Designing a nanobody against a TonB C-terminal domain

The binder covers a mixed surface on a TonB C-terminal domain-containing protein from Sphaerotilaceae: strands and neighbouring loops that display hydrophobic side chains, exposed backbone and several charges, along with an arginine from a helix.

The target sequence is: MIPPAPVPAPAPLLGVNGLPLPKTPRTAAELRQQAAERMVAANPTHSYMGKPQDILLAIPVLEVELHADGSIKRINVLRRPGQAPETLQIAIEALHRAAPFGDVSHLPTPWTFIETFLFNDDRKFKPRTLDGG

The starting nanobody is: EVQLVESGGGLVQAGGSLRLSCAASGSISSLDIVGWYRQAPGKQRVVVASIFGDDLPSYSNSVKGRFTISRDNAKNTVYLQMNSLKPEDTAVYYCWLEDPRGREYWGQGTQVTVSS

This is the structural model for those sequences.
Amino acid sequence: MIPPAPVPAPAPLLGVNGLPLPKTPRTAAELRQQAAERMVAANPTHSYMGKPQDILLAIPVLEVELHADGSIKRINVLRRPGQAPETLQIAIEALHRAAPFGDVSHLPTPWTFIETFLFNDDRKFKPRTLDGG
Amino acid sequence: EVQLVESGGGLVQAGGSLRLSCAASGSISSLDIVGWYRQAPGKQRVVVASIFGDDLPSYSNSVKGRFTISRDNAKNTVYLQMNSLKPEDTAVYYCWLEDPRGREYWGQGTQVTVSS
Repeated sequence: MIPPAPVPAPAPLLGVNGLPLPKTPRTAAELRQQAAERMVAANPTHSYMGKPQDILLAIPVLEVELHADGSIKRINVLRRPGQAPETLQIAIEALHRAAPFGDVSHLPTPWTFIETFLFNDDRKFKPRTLDGG
Repeated sequence: EVQLVESGGGLVQAGGSLRLSCAASGSISSLDIVGWYRQAPGKQRVVVASIFGDDLPSYSNSVKGRFTISRDNAKNTVYLQMNSLKPEDTAVYYCWLEDPRGREYWGQGTQVTVSS
């Protein structure tokens, strides 16, 4: 009897942004975590993962409303940057580059997540969700 | 509209400690940045420390390691623990709040004097 040859794992399907398709989050916390990870992955030239600088350039806060498929429905500005107003647009564009964020149809409505963007002097952000403290 | 009232200033010897308090008249939001500025005689008012939410403090290089900012949400109060004080820390210390729309609110200031 010949054992079956192992089937190589298929390459992950990639979306138009060059990222693997998002996994379906099981909880609001998983949604926030995946969204933050996707924001960094989709924005390598505008994000960082090291320790935030002692005095941040700007701290915009955005609320993202989603369609059931995890695409962006609307972005609400909960906090505008106190300086460096271009950081708001960088954050908004980063969200669009990272979308979609995974099928949320099974989660309680409303389908939203909130992210705080920790901008350094280089105009690069770290999502607060990924800042372990 | 938020009103800020500082307390805890005074005269202290170099190497000593003081704790400043800032009481807010209304709730301090998790979306506010709150903190402390100081102004030495003849100098511009400069940032000392700030905190966003409950757990994102920031410090100027001149005070890092010596000062600690914190907040007590139940009391709507922000604290600045100042240790290892130096004469160059002598200034009027102002409590400050920036709301999510960029509006700034300032306290009246409290004098800190560090003698050598």

Numbering is sequential along each chain and follows no antibody scheme. Nobody has measured binding here; every structure and outcome is a computed prediction.

At the start, binder I33 in CDR1, F52 in CDR2, and E98, D99 and P100 in CDR3 gather around target R79. Binder L31 rests against target V61, while binder D55 and K64 form salt bridges with target R128 and D54, respectively. Each variant edits the parent, meaning the best binder so far, and is compared with it.

1. Problem: In which direction does I33L+S58I push binding? Solution: Downward, in the prediction. In the parent, binder I33 lies against target R79, and binder S58 touches target I55 and hydrogen-bonds to the backbone of target D54. Isoleucine lacks the hydroxyl for such a bond, and leucine moves a branch beside the arginine. The variant has no reliable pose, so neither edit can be singled out.

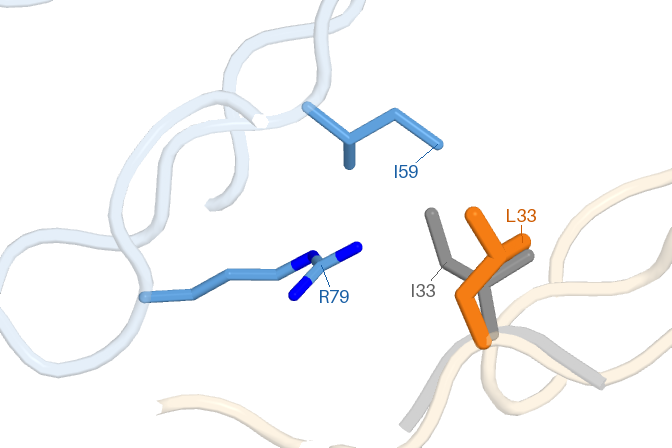
I33L near target I59 and R79, overlaid on the parent's pose, with the old side chain gray, the new one orange and target residues blue. The close-ups each come from a single predicted structure, whose polar contacts are dashed; the text counts only contacts that most of the models share.

2. Problem: Does L31T+L56P leave binding unchanged? Solution: No, predicted binding goes down. Binder L31 covers V61 on a target strand, while binder L56 only grazes target L56, L118 and D131. Threonine offers less hydrophobic surface and proline restricts the CDR2 backbone. Either could matter, but the variant's placement is too uncertain to tell.

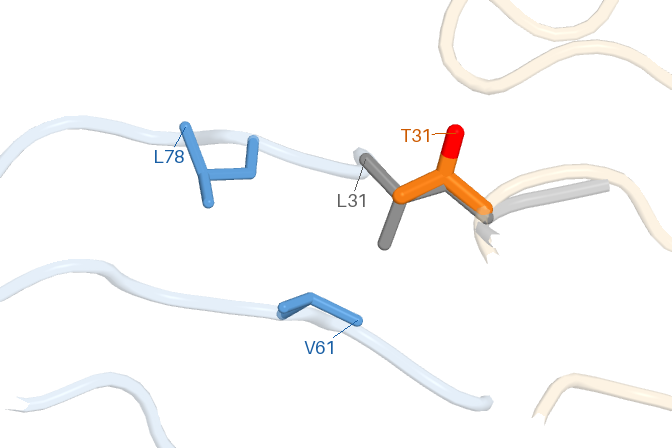
L31T near target V61 and L78, overlaid on the parent's pose.

3. Problem: Will the target be bound less tightly after S58R+E98D? Solution: Yes, far less tightly, the model predicts. Binder E98 forms a salt bridge with target R79, and the shorter aspartate may struggle to reach it. Arginine also puts a long, charged side chain where a small serine meets the backbone of target D54. No dependable pose emerges to test either idea.

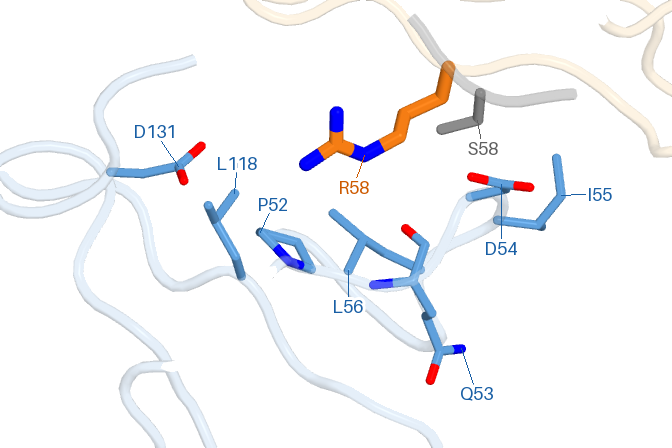
S58R with target residues including D54, I55 and L56.

4. Problem: Does D55N+L56Q undermine what the parent already does well? Solution: Yes, it badly undermines predicted binding. Binder D55 pairs with R128 on the target helix, and asparagine keeps its shape while removing its charge. Losing that attraction is a plausible cause, although binder position 56 turns polar at the same time and the new contacts are unresolved.

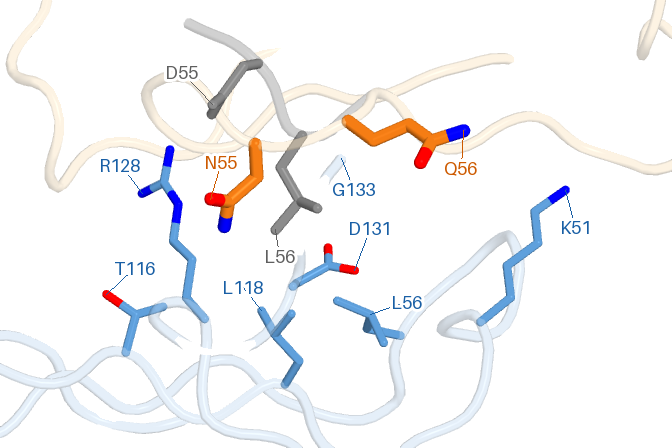
D55N+L56Q near target L56, L118 and R128, overlaid on the parent's pose.

5. Problem: Does the D55E+D99Q variant outperform the parent at binding? Solution: No, it is predicted to underperform by a wide margin, and it finds no settled pose. Glutamate keeps the charge facing target R128 but carries it farther out, perhaps spoiling the geometry. Binder D99 bonds to target R79 through backbone, so any effect of glutamine may come through the shape of CDR3.

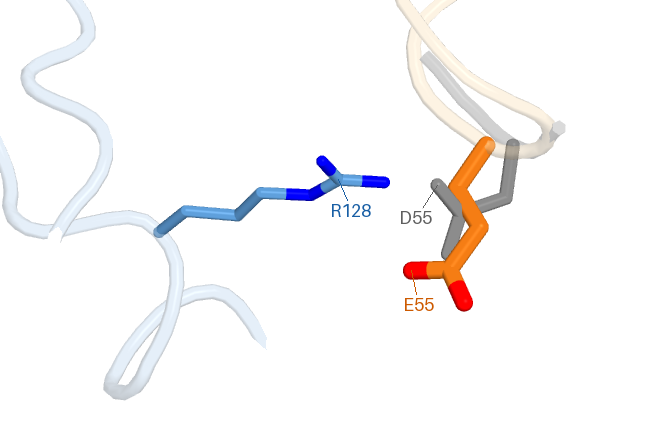
D55E beside target R128, overlaid on the parent's pose.

6. Problem: In which direction does I33P+D99N push binding? Solution: Downward, as modelled. Both original binder residues meet target R79, I33 by packing and D99 by a backbone hydrogen bond. Proline constrains the chain and asparagine removes a negative charge, so both might disturb the arginine's surroundings. The variant cannot be placed reliably enough to check.

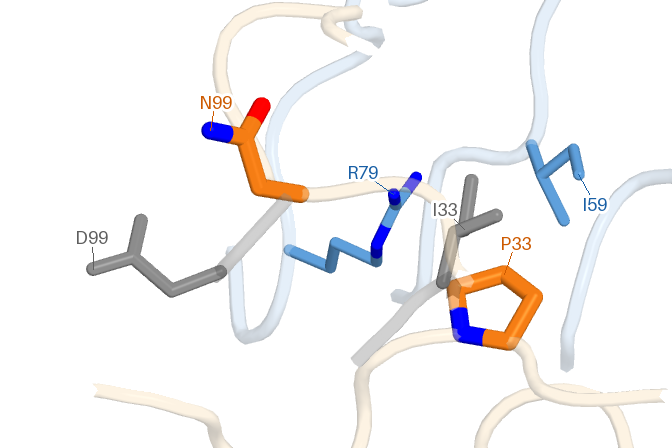
I33P+D99N with target I59 and R79.

7. Problem: Does F52L+E104D leave binding unchanged? Solution: No, computed binding drops sharply. Binder F52 sits centrally, against target I59, R79, T116 and R128, whereas binder E104 has no lasting contact. Leucine may fit this spot less well than the flat ring, but with paired edits and no trustworthy pose, that remains an inference.

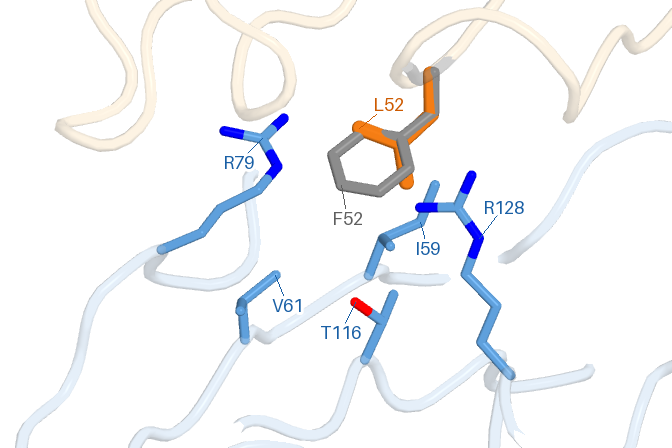
F52L among target I59, V61, R79, T116 and R128, overlaid on the parent's pose.

8. Problem: Will the target be bound less tightly after I33V+L56F? Solution: Yes, less tightly, by prediction. Valine trims the binder side chain that leans on target R79, and phenylalanine adds a rigid ring where leucine only brushes target L56, L118 and D131. The new contacts are uncertain, but keeping both positions hydrophobic is evidently not enough.

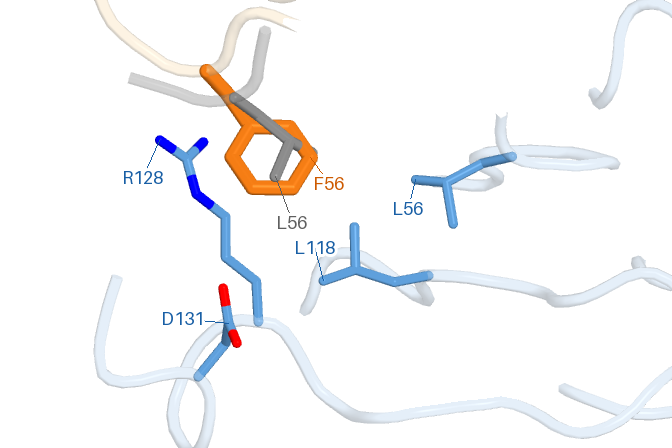
L56F with target L56, L118, R128 and D131.

9. Problem: Does L31M+L56I undermine the parent's hold on the target? Solution: Yes, the predicted hold weakens greatly. Flexible methionine replaces the leucine against target V61, and isoleucine brings a branch closer to the CDR2 backbone. No clear pose results, and the parent's contacts do not explain why such mild edits cost so much.

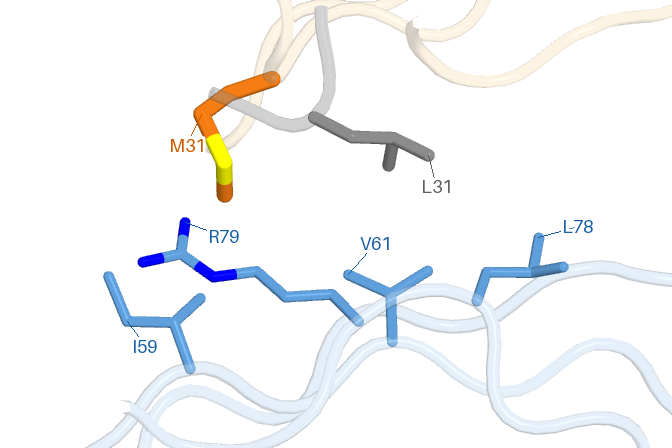
L31M with target I59, V61, L78 and R79.

10. Problem: Does the F52I+S58Q variant outperform the parent at binding? Solution: No, they are predicted to perform alike. Binder I52 still touches target I59 but loses the ring's contacts with target R79, T116 and R128. Binder Q58 trades serine's contacts with target D54 and I55 for packing against target L56 and a hydrogen bond to its backbone. A loss at one position may offset a gain at the other. The starting design remains the parent.

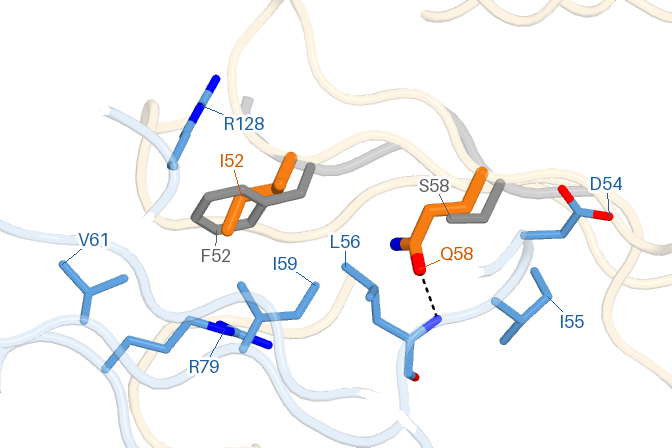
F52I+S58Q with target residues including I55, L56, I59 and R79.

11. Problem: In which direction does D55W+P100M push binding? Solution: Downward, according to the model. Tryptophan cannot make binder D55's salt bridge with target R128. Binder P100 rests on target R79 and shares a backbone-to-backbone hydrogen bond with target R80, an arrangement that proline's rigidity may support. Both edits could hurt, and the variant has no well-defined pose.

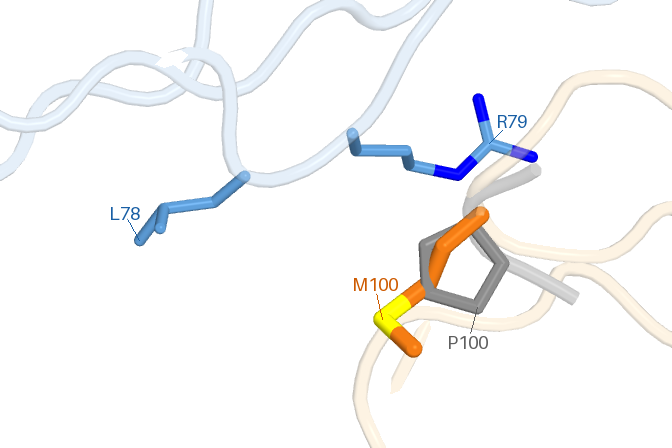
P100M with target L78 and R79.

12. Problem: Does D55E+L56V leave binding unchanged? Solution: No, predicted binding falls steeply, and the placement becomes uncertain. Valine shortens a binder side chain that only skims the target, while glutamate again lengthens the acid facing target R128. Both variants carrying D55E fare very poorly, which suggests that reach matters as well as charge, though neither isolates the edit.

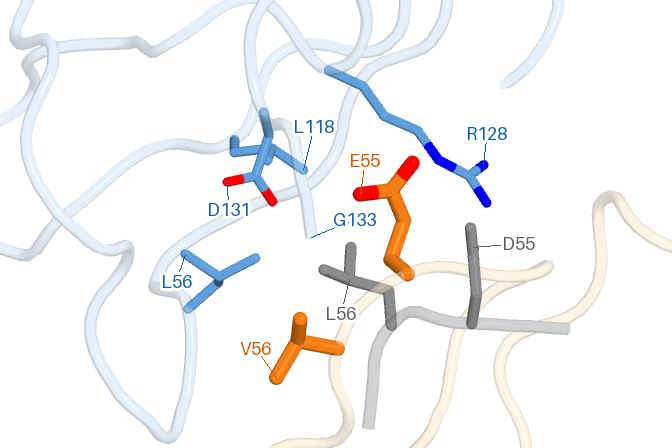
D55E+L56V near target L56, L118 and R128, overlaid on the parent's pose.

13. Problem: Will the target be bound less tightly after S58Q+R101L? Solution: No, it is predicted to be bound far more tightly, and this variant becomes the parent. Binder Q58 lies along target I55 and L56 and hydrogen-bonds to the latter's backbone, replacing serine's bond to target D54. Glutamine seems to suit this loop, offering a stem for packing and an amide for bonding, this time with binder F52 intact. Binder position 101 makes no stable contact before or after, but removing a positive charge near an arginine-bearing surface could help. The credit belongs to the pair.

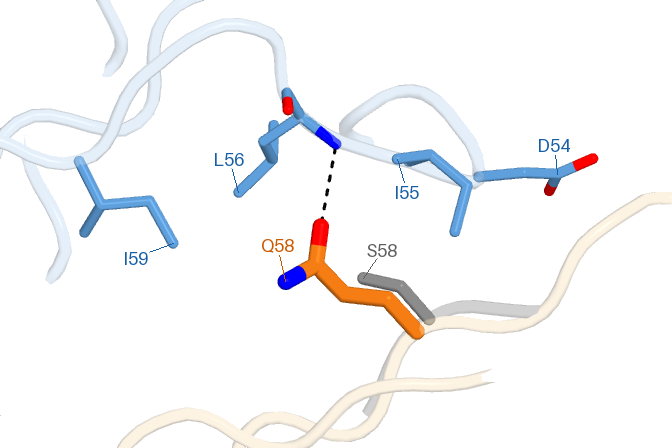
S58Q with target D54, I55, L56 and I59.

14. Problem: Does D55T+G102S undermine what the new parent does well? Solution: Yes, it undermines predicted binding. Binder T55 holds target R128 with a hydrogen bond in place of the salt bridge, and binder L56 loses the packing against that arginine which it has in this parent. Binder S102 gains a hydrogen bond to the backbone of target P81, where glycine only grazes target G82. That gain apparently cannot repay the looser grip on target R128.

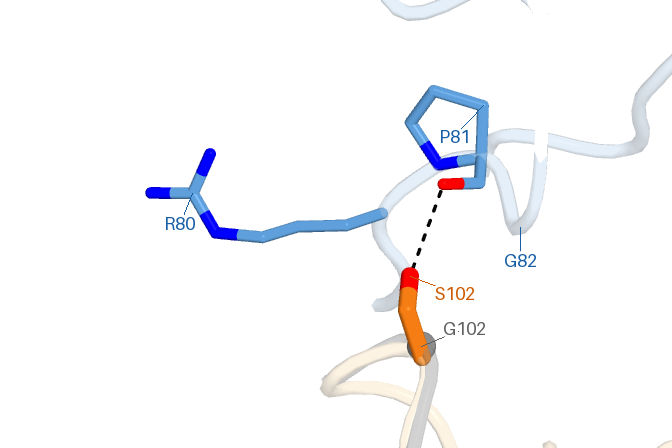
G102S with target R80, P81 and G82.

15. Problem: Does the L31W+L56N variant outperform the parent at binding? Solution: No, it falls far short in the prediction. In this parent, binder L31 nestles against target V61 and L78 and makes a backbone hydrogen bond to target R79. Tryptophan may be too bulky there, and asparagine may pack poorly where binder L56 meets target R128. Without a reliable pose, both explanations are tentative.

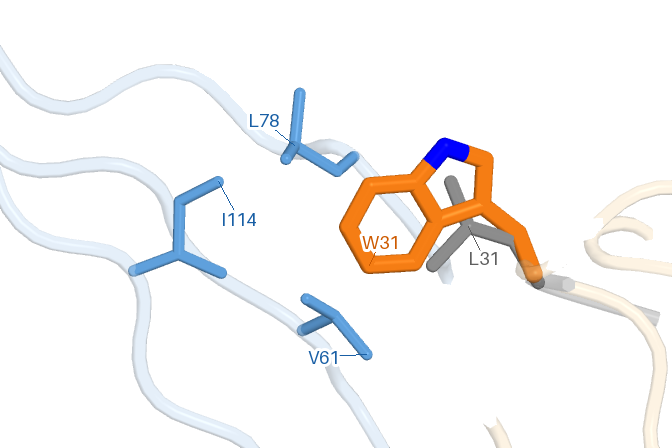
L31W with target V61, L78 and I114.

16. Problem: In which direction does L56R+Q58Y push binding? Solution: Steeply downward, as computed. Arginine brings a positive charge to a binder position that rests against target R128, inviting repulsion. Tyrosine replaces the amide bonded to the backbone of target L56 with a large ring. Either could account for the loss, but the model settles on no placement.

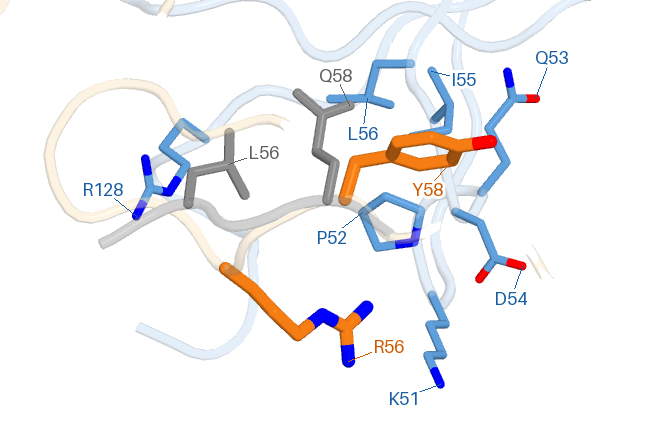
L56R+Q58Y near target D54, I55, L56 and R128, overlaid on the parent's pose.

17. Problem: Does I33L+G53D leave binding unchanged? Solution: No, predicted binding goes up, and both edits are carried forward. Binder G53 has no lasting contact, whereas D53 joins binder D55 in forming salt bridges with target R128. Meanwhile binder L33 only brushes target I59 and R79, where isoleucine packs, and binder L56 no longer rests on target R128. Since packing is lost, the new charge pair is the likelier source of the gain, although G53D is not tested alone.

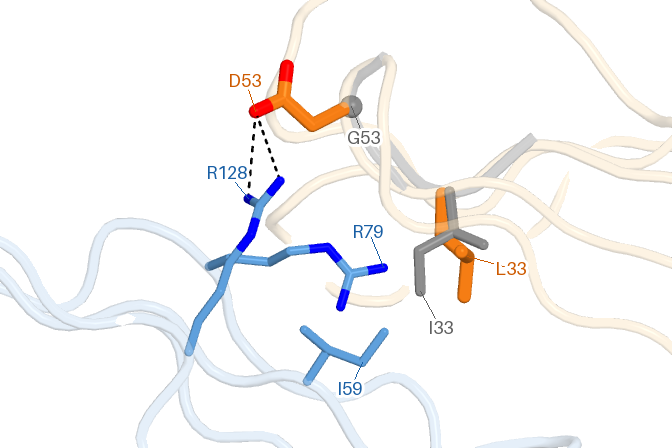
I33L+G53D with target I59, R79 and R128.

18. Problem: Will the target be bound less tightly after V34M+E98N? Solution: Yes, far less tightly in the model, and the binder takes a different pose. Binder E98 forms a salt bridge with target R79, touches target G82 and hydrogen-bonds to that glycine's backbone. Neutral N98 keeps none of these contacts, which probably frees CDR3 from its anchor. Binder position 34 has no steady contact either way, though methionine could alter the nanobody's internal packing.

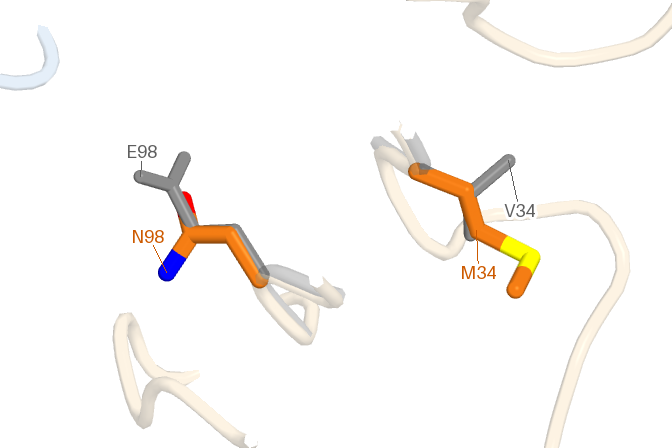
V34M+E98N, with the parent overlaid on the variant's pose and no target residue close enough to be drawn.

The best design is variant 17, which carries I33L+G53D+S58Q+R101L. It is predicted to bind far better than the starting nanobody, and its interface is modelled with confidence.

Its sequence is: EVQLVESGGGLVQAGGSLRLSCAASGSISSLDLVGWYRQAPGKQRVVVASIFDDDLPQYSNSVKGRFTISRDNAKNTVYLQMNSLKPEDTAVYYCWLEDPLGREYWGQGTQVTVSS

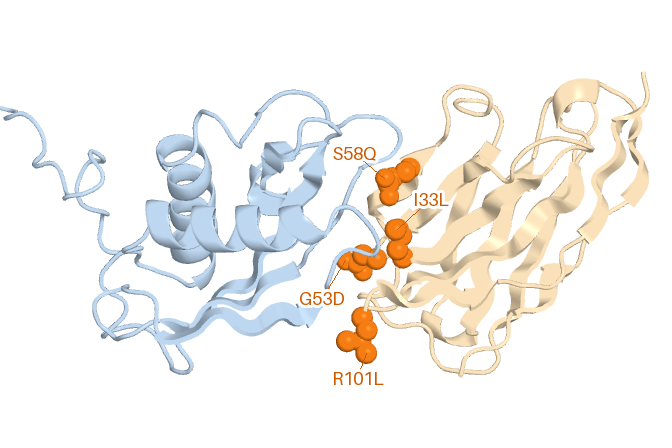
The whole final complex, with the target pale blue, the binder pale orange and the side chains that differ from the start as orange spheres.

What, then, does this target want? The predictions favor well-placed acids for its arginines: glutamate at binder 98 for target R79, and aspartates at binder 53 and 55 for target R128. They favor leucine at binder 31 against target V61 and L78, phenylalanine at binder 52 against target I59, V61 and R79, and proline at binder 100 beside target R79 and R80. Along the target loop holding I55 and L56, they favor glutamine at binder 58, supported by framework V47 on target I55 and framework K64 paired with target D54.

The predictions discourage neutralizing or resizing the acids at binder 55 and 98, placing arginine at binder 56 or 58, and replacing the leucines at binder 31 and 56, even conservatively. Because every variant pairs its edits, these preferences are inferences. Together they favor a binder that keeps its hydrophobic center, bonds to exposed target backbone and meets target R79 and R128 with acids of suitable length.